Side-chain changes in a nanobody designed against the LexA repressor

Target, LexA repressor from Pseudomonadota (possibly a single domain of it): MLRITTRQQEILEFIRNALENFGAPPTRAEIATAFGFASHNAAEEHLRALARKGLITLEPGSARGIRLVEQLGLPLIGSVADRQCRRR

Starting nanobody: EVQLVESGGGQVETGGSLRLSCQASGSTSSILVMAWFRQRPGKEREFVATILISSGSATYGSSVKGRFTISRDNAKSTVYLQMNSLKPEDTAVYYCYAYSRLGSSWGQGTQVTVSS

A model of the two together, with the target as the first chain:
């Protein structure tokens, strides 16, 4: 089980809720505002930390280029759609 | 669209308490987070507290941690900021913020004045 901080859990929850309810993740700027980060760079550092732990992936140059690993169809819980695995 | 209306501001002595309210209206079912910011005289707007609407998990700015508590009442589409042990440095206009499907929304602000 990955060890993640309370702050990391809150950021992941925010991203997950945006994806589930809106079909799109928040931008880095929106995350910075929502969590009171001083800058876009500070938000980016939190996101890079989540990506290093394998919890999200980040697409360079994309304002909404944040994806949850669980939405990539990777087997985190054991009930993952097989179609995603065949595409890789 | 989401509209936000702050209330509960006023004048209070050092060491006193106030409770701010922010009521959201419009497309409130899509609000994911609500927060409080403040702008002190001559300063830029700064973060005070945020709350995730689904879980109630809260985060605070370092200058208010331990003194302020953010909370929610989802049935009323309202968040609160309980401000205790107030200091003159807490004098500011307090702004409510919400993030929803339509993006960021801000209230017009409510004045809090803490006299020494």
């Amino acid at each position: 089980m990955l060890r993640i901080t309370t702050r990391q859990q809150e950021i992941l929850e925010f991203i997950r809720n945006a994806l589930e309810n809106f079909g799109a993740p928040p931008t880095r700027a929106e995350i910075a505002t929502a969590f009171g980060f001083a800058s876009h760079n500070a938000a980016e550092e939190h996101l890079r930390a989540l990506a290093r732990k394998g919890l999200i992936t980040l697409e360079p140059g994309s304002a909404r280029g944040i994806r949850l690993v669980e939405q990539l169809g990777l087997p985190l819980i054991g009930s993952v759609a097989d179609r995603q695995c065949r595409r890789r | 669209e989401v509209q936000l209306v702050e209330s509960g501001g006023g004048q209070v002595e050092t060491g006193g308490s106030l409770r701010l309210s922010c009521q959201a209206s419009g497309s409130t079912s899509s609000i994911l987070v609500m927060a409080w910011f403040r702008q002190r005289p001559g300063k830029e707007r700064e973060f005070v507290a945020t709350i995730l609407i689904s879980s109630g998990s809260a985060t605070y700015g370092s200058s208010v941690k331990g003194r302020f508590t953010i909370s929610r009442d989802n049935a009323k589409s309202t968040v609160y900021l309980q401000m205790n042990s107030l200091k003159p440095e807490d004098t500011a206009v307090y702004y409510c913020y919400a993030y929803s499907r339509l993006g960021s929304s801000w209230g017009q602000g409510t004045q809090v004045t803490v006299s020494s």

Numbering runs sequentially along each chain and follows no antibody scheme. Nothing here is measured: every structure and every effect on binding is a computed prediction.

The site is mostly helical. Target Phe14, Ala18, Phe22 and Pro26 offer nonpolar surface, with Glu10, Glu13, Asn17, Glu20, Asn21 and Glu30 supplying polar groups. At the start, binder CDR1 lies against target Phe14 and Phe22, CDR2 hydrogen-bonds to target Glu10, Glu13 and Asn17, and CDR3 reaches from target Phe22 to Thr33. Binder framework residues Phe37, Phe47 and Trp106 cover target Thr33, Phe35 and Gly36.

1. The change is p.Ser55Phe + p.Tyr99Val, and the predicted verdict is strongly destabilizing for binding. In the starting design, binder Ser55 hydrogen-bonds to target Glu13, while binder Tyr99 rests against target Phe14, Phe22, Pro26 and Glu30 and hydrogen-bonds to the last. The new design has no reliable pose. Valine probably cannot span the surface that tyrosine covers, and phenylalanine has no hydroxyl for the glutamate, so either could be responsible. The starting design remains the best design so far.

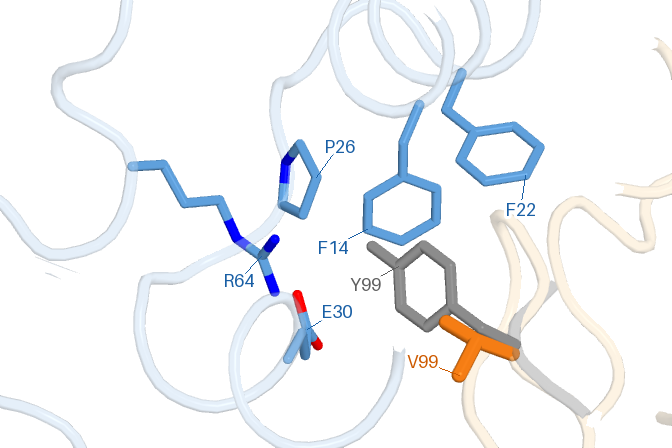
Binder p.Tyr99Val overlaid on the earlier pose, with the old side chain gray, the new one orange, and target Phe14, Phe22, Pro26 and Glu30 blue. Each close-up shows one of several predicted models, with close polar atoms joined by dashes; the description keeps to bonds found in a majority of the models.

2. If p.Val33Ile + p.Ser54Gln were made, binding would be expected to be severely compromised. Binder Val33 sits against target Phe14, and binder Ser54 hydrogen-bonds to target Glu13 and Asn17. With both side chains lengthened, the binder cannot be placed with confidence. Isoleucine may crowd the target's ring, but no new contacts are available to confirm this. Neither change is kept.

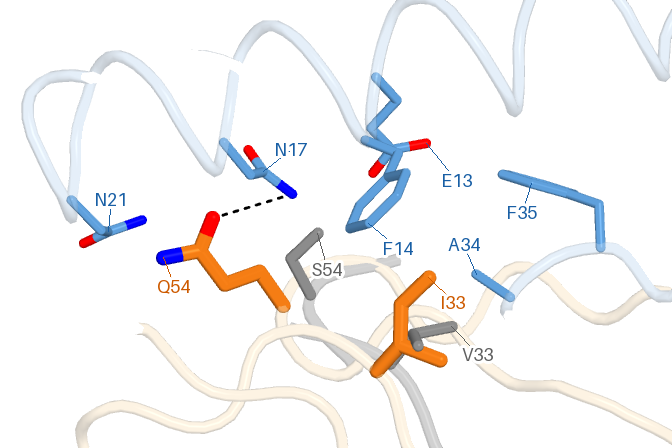
Binder p.Val33Ile + p.Ser54Gln with target Glu13, Phe14 and Asn17.

3. The set p.Ser54Glu + p.Ser104Glu roughly matches the best design so far in predicted binding. Binder Glu54 keeps the hydrogen bond to target Asn17 but trades the one to Glu13 for a close approach of like charges. In CDR3, binder Glu104 rests on target Glu30, where serine had no lasting partner. Binder Tyr97 gains contact with target Ala34, and binder Leu52 leaves target Phe14. Added packing may offset the repulsion. The pair is not carried forward.

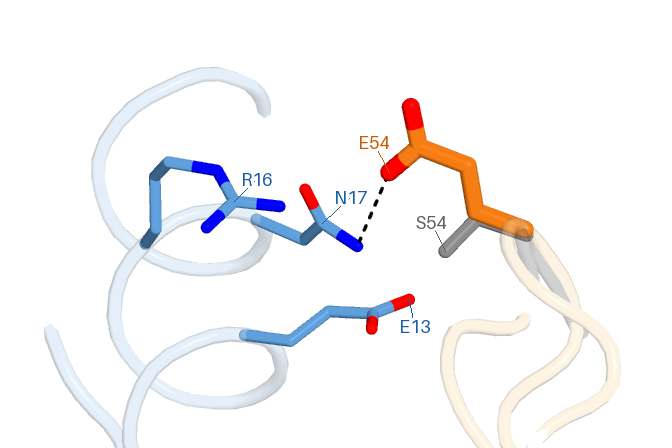
Binder p.Ser54Glu with target Glu13, Arg16 and Asn17.

4. Basically, p.Leu102Gly + p.Ser104Glu pushes predicted binding upward. Binder position 102, in CDR3, has no persistent target contact before or after. Binder Glu104 again lies against target Glu30, despite their like charges, and again binder Tyr97 gains target Ala34 while binder Leu52 loses target Phe14. The advantage over design 3 may come from keeping an acid away from target Glu13, or from glycine easing the loop's shape; the contacts do not decide. This becomes the best design so far.

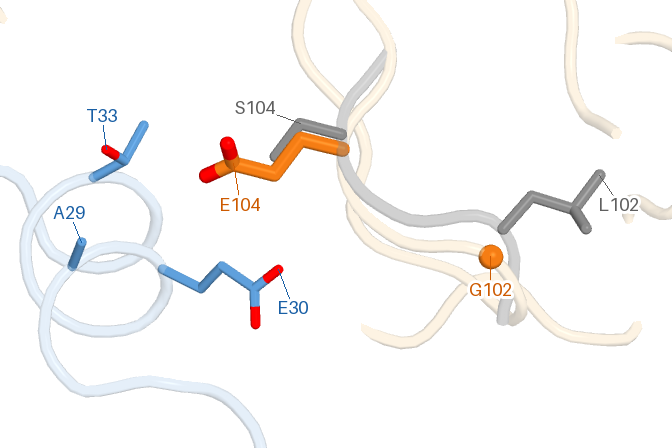
Binder p.Leu102Gly + p.Ser104Glu with target Ala29, Glu30 and Thr33.

5. If p.Leu32Thr + p.Arg101Ile goes ahead, the best design so far is predicted to remain the better binder. Binder Leu32, in CDR1, touches target Phe14, Asn17, Ala18 and Phe22, whereas threonine reaches only Asn17 and Phe22. Binder Ile101 stays on target Phe22 but lacks arginine's hydrogen bond to the target Asn21 backbone. Binder Ser30 also slips off target Phe22, though binder Ser55 gains a backbone hydrogen bond with target Glu13. Thinner coverage of the nonpolar patch plausibly explains the decline, and both changes are dropped.

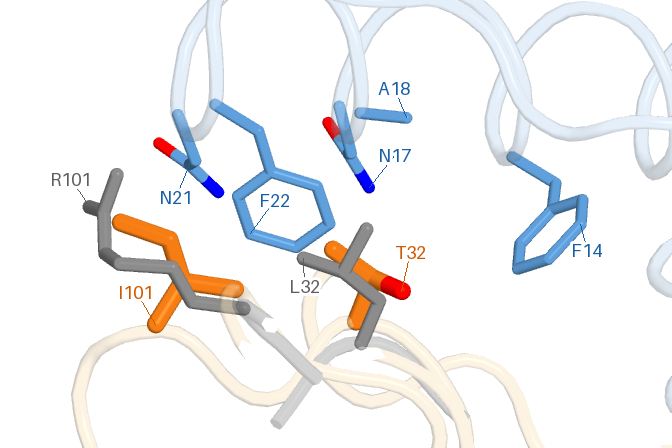
Binder p.Leu32Thr + p.Arg101Ile with target Phe14, Asn17, Ala18, Asn21 and Phe22.

6. For p.Leu32Thr + p.Tyr99Lys, the direction of predicted binding is steeply downward. Binder Leu32 and Tyr99 both cover target Phe14, and the tyrosine also meets target Pro26 and Glu30. No dependable arrangement emerges once they are replaced. Lysine could in principle pair with the glutamate, but it lacks a flat ring for packing. The fall is larger than in design 5, which shares the threonine, suggesting that losing the tyrosine is costly. Neither change is kept.

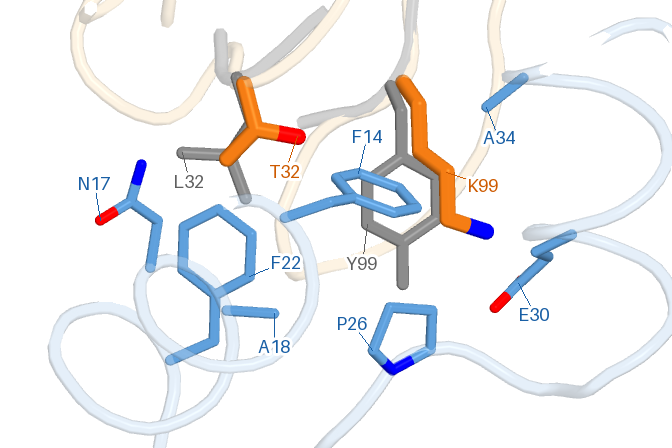
Binder p.Leu32Thr + p.Tyr99Lys overlaid on the earlier pose, with target Phe14, Phe22, Pro26 and Glu30.

7. The change is p.Leu32Val + p.Ser100Gly, and the predicted verdict is stabilizing for binding. Binder Val32 gives up target Ala18 but holds Asn17, Phe22 and, unlike threonine, Phe14. Binder position 100 only grazes target Phe22 in either form. Binder Leu52 returns to target Phe14, binder Ser55 adds a backbone hydrogen bond with target Glu13, and binder Ser30 exchanges packing on target Phe22 for a backbone hydrogen bond with target Asn21. A compact nonpolar side chain and a more flexible CDR3 may together let the loops settle. This is now the best design so far.

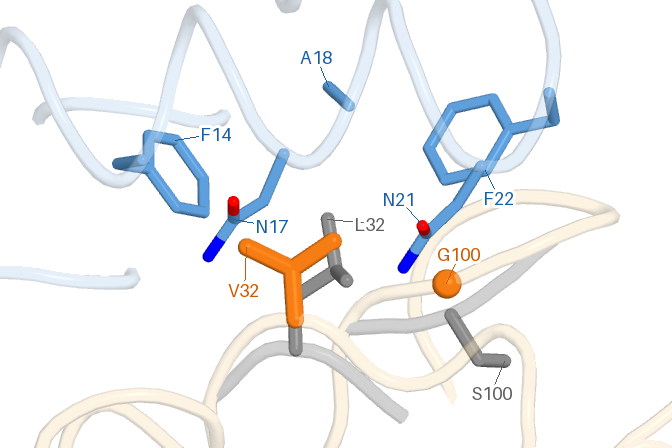
Binder p.Leu32Val + p.Ser100Gly with target Phe14, Asn17, Asn21 and Phe22.

8. If p.Val32Tyr + p.Ser54Tyr were made, modelled binding would be badly compromised. Binder Val32 fits against target Phe14, Asn17 and Phe22, and binder Ser54 hydrogen-bonds to target Glu13 and Asn17. With the tyrosines, the binder's placement is uncertain. Rigid rings may be hard to accommodate against this helix, although their separate effects are unknown. The pair is set aside.

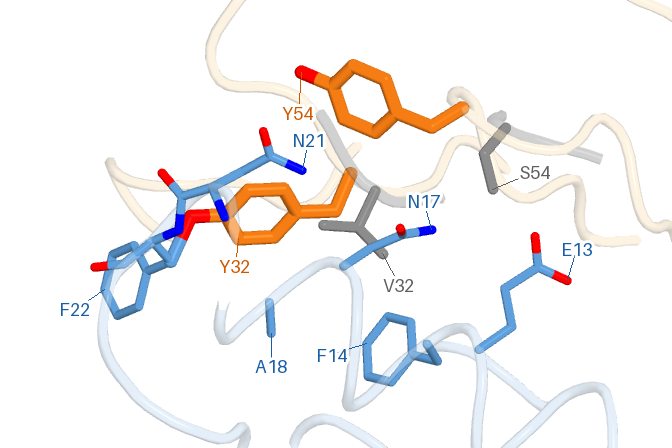
Binder p.Val32Tyr + p.Ser54Tyr with target Glu13, Phe14, Asn17 and Phe22.

9. The set p.Ser29Phe + p.Leu52Arg is predicted to underperform the best design so far by a wide margin. Binder Ser29 only brushes target Asn21, whereas binder Leu52, in CDR2, lies across target Glu10, Glu13 and Phe14. No trustworthy pose results. The nearby acids might seem to invite arginine, but leucine probably uses their carbon stems and the adjacent ring, a poor place to bury a charge. The new phenylalanine may also contribute. Neither change is kept.

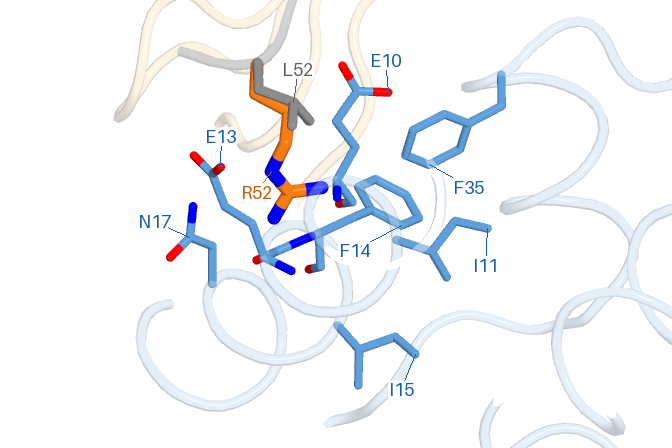
Binder p.Leu52Arg overlaid on the earlier pose, with target Glu10, Glu13 and Phe14.

10. Basically, p.Leu52Asn + p.Tyr99Arg pushes predicted binding far downward. Binder Leu52 and Tyr99 both press on target Phe14 in the best design so far. After the changes, the nanobody is modelled in a different pose, with binder Asn52 skimming target Gln71 and binder Arg99 against target Leu72. Polar replacements apparently cannot hold the original nonpolar patch. Both are dropped.

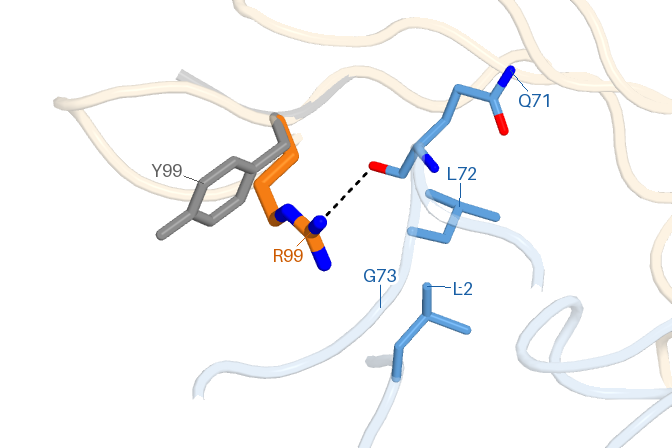
Binder p.Tyr99Arg, with the earlier binder overlaid on this design's pose, beside target Leu2, Gln71, Leu72 and Gly73.

11. If p.Ser54Tyr + p.Gly100Tyr goes ahead, the best design so far is expected to be much the better binder. Binder Ser54 hydrogen-bonds to target Glu13 and Asn17, and binder Gly100 sits at the fringe of target Phe22. The new design yields no convincing complex. Tyrosine at binder position 54 is shared with design 8, which makes it suspect, but a ring replacing glycine could also distort CDR3. The pair is not carried forward.

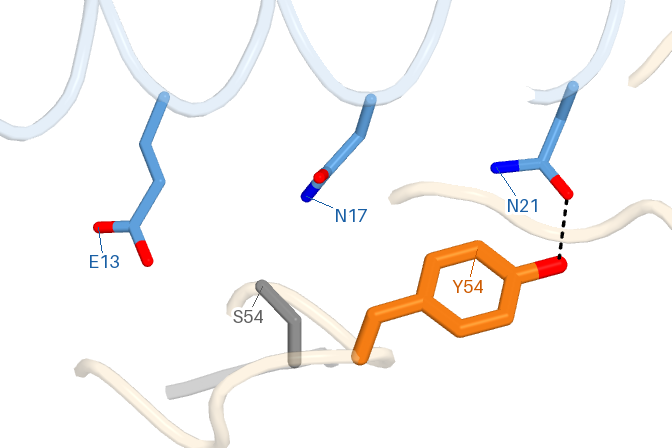
Binder p.Ser54Tyr with target Glu13, Asn17 and Asn21.

12. For p.Val33Ala + p.Ser54Arg, the direction of predicted binding is upward. Binder Arg54 gives up serine's hydrogen bond to target Glu13, lies along target Asn17, hydrogen-bonds to Asn17 and Asn21, and forms a salt bridge with target Glu20. Its long, flexible, positive side chain appears well suited to polar groups farther along the helix. Binder Ala33 still touches target Phe14, and its smaller size may allow a closer fit. Binder Val32 and Thr50 gain packing on target Ala18 and Ala34 respectively, while binder Ser57 loses its packing on target Glu10. Both changes enter the best design so far.

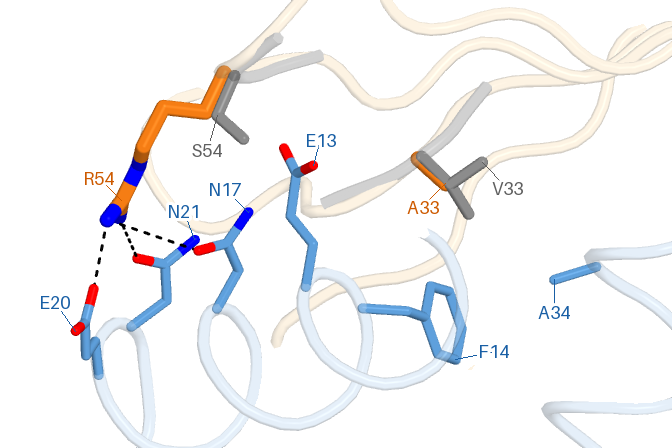
Binder p.Val33Ala + p.Ser54Arg with target Phe14, Asn17, Glu20 and Asn21.

13. The change is p.Ser30Asp + p.Tyr97Gly, and the predicted verdict is strongly destabilizing for binding. Binder Ser30 has a backbone hydrogen bond with target Asn21, and binder Tyr97, in CDR3, covers target Thr33 and Ala34. The altered binder has no well-defined position. Glycine removes the whole packing side chain, and aspartate adds negative charge toward an acidic site, so both are plausible causes. Neither is kept.

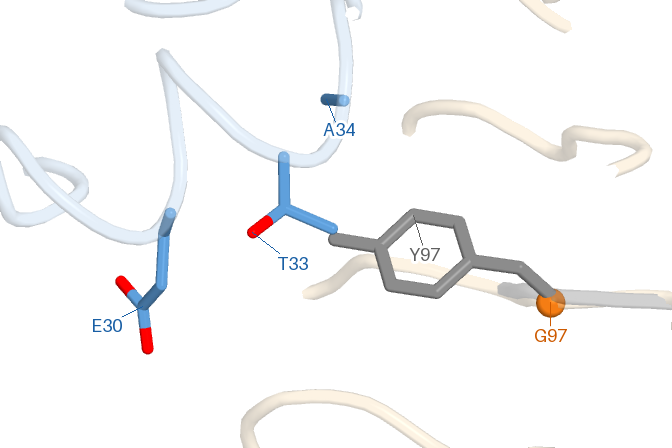
Binder p.Tyr97Gly overlaid on the earlier pose, with target Glu30, Thr33 and Ala34.

14. If p.Ser57Gly + p.Gly100Ala were made, predicted binding would be essentially untouched. Binder Gly57 loses serine's hydrogen bond to target Glu10 and retains only a glancing contact. Binder Ala100, like glycine, hardly meets target Phe22. The lost bond seems dispensable, perhaps because binder Thr59 also engages that glutamate. The best design so far stays as it is.

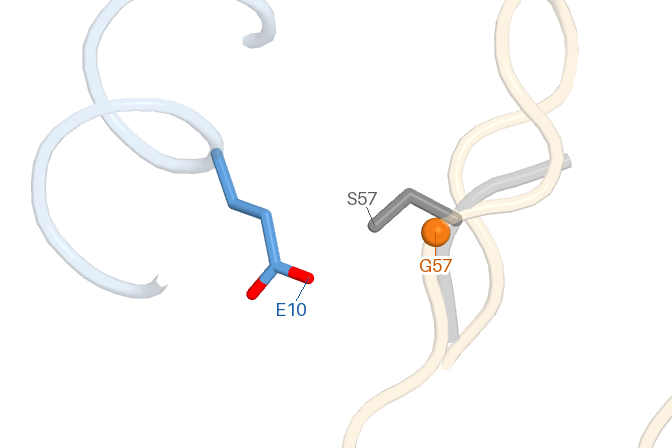
Binder p.Ser57Gly with target Glu10.

15. The set p.Arg54Ser + p.Gly102Phe is predicted to underperform the best design so far. Back as serine, binder position 54 loses the salt bridge to target Glu20 and the hydrogen bonds to Asn17 and Asn21, and only brushes target Glu13 and Asn17. Binder Ser30 loses its bond with target Asn21, and binder Val32 leaves target Ala18. Binder Phe102, like glycine, finds no steady partner. This points to the value of arginine, although an effect of phenylalanine on the loop is not excluded. Both changes are dropped.

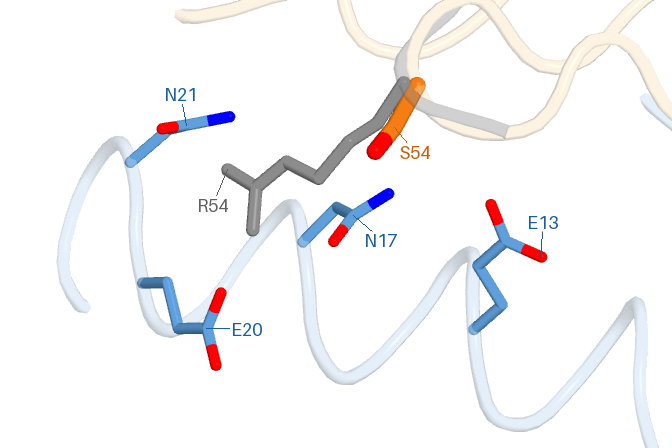
Binder p.Arg54Ser with target Glu13, Asn17, Glu20 and Asn21.

16. Basically, p.Ala58Tyr + p.Arg101Met leaves predicted binding about where it is. Binder position 58 has only marginal contact with target Glu10 either way. Binder Met101 keeps arginine's packing on target Phe22 without its hydrogen bond to the target Asn21 backbone. Binder Thr50 and Leu52 lose packing on target Ala34 and Phe14 respectively, and binder Ser57 loses its bond to target Glu10. The contacts do not explain why these losses cost so little. The pair is not adopted.

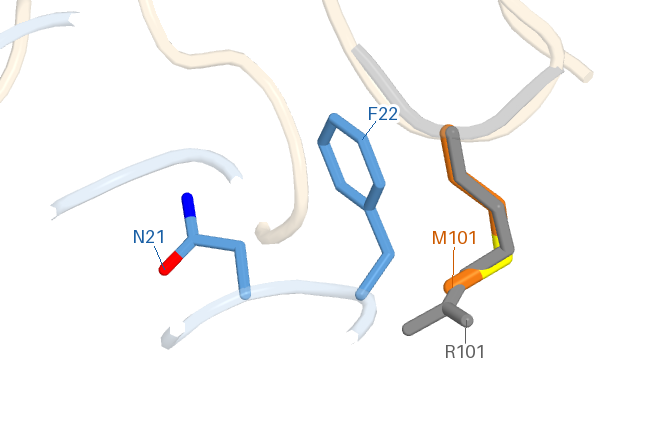
Binder p.Arg101Met with target Asn21 and Phe22.

The best design overall is design 12, which is predicted to bind far better than the start. It carries p.Leu32Val + p.Val33Ala + p.Ser54Arg + p.Ser100Gly + p.Leu102Gly + p.Ser104Glu.

Final nanobody: EVQLVESGGGQVETGGSLRLSCQASGSTSSIVAMAWFRQRPGKEREFVATILIRSGSATYGSSVKGRFTISRDNAKSTVYLQMNSLKPEDTAVYYCYAYGRGGESWGQGTQVTVSS

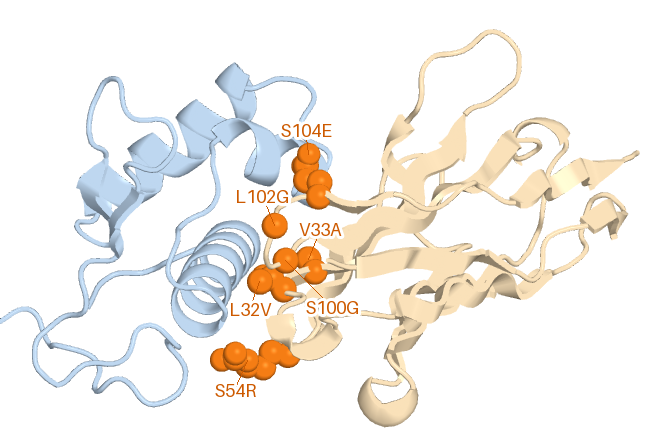
The whole final complex, with the target pale blue, the binder pale orange, and side chains that differ from the start as orange spheres.

Because the changes come in pairs, preferences at single positions are inferences. The predictions favor close nonpolar coverage of target Phe14 and Phe22, using valine at binder position 32, a small residue such as alanine at 33, leucine at 52 and tyrosine at 99, which also hydrogen-bonds to target Glu30. They favor keeping binder Tyr97 on target Thr33 and Ala34, alongside the framework aromatics, which are not varied here.

Along the polar part of the site, the predictions favor arginine at binder position 54, reaching target Asn17, Glu20 and Asn21, with binder Ser55 and Thr59 hydrogen-bonding to target Glu13 and Glu10. Glycines at binder positions 100 and 102 and glutamate at 104 accompany predicted gains for less certain reasons, while 57, 58 and 101 appear to allow some variation. The predictions disfavor polar or charged replacements at binder positions 32 and 52, loss of the rings at 97 and 99, added bulk at 32 and 33, and tyrosine at 54.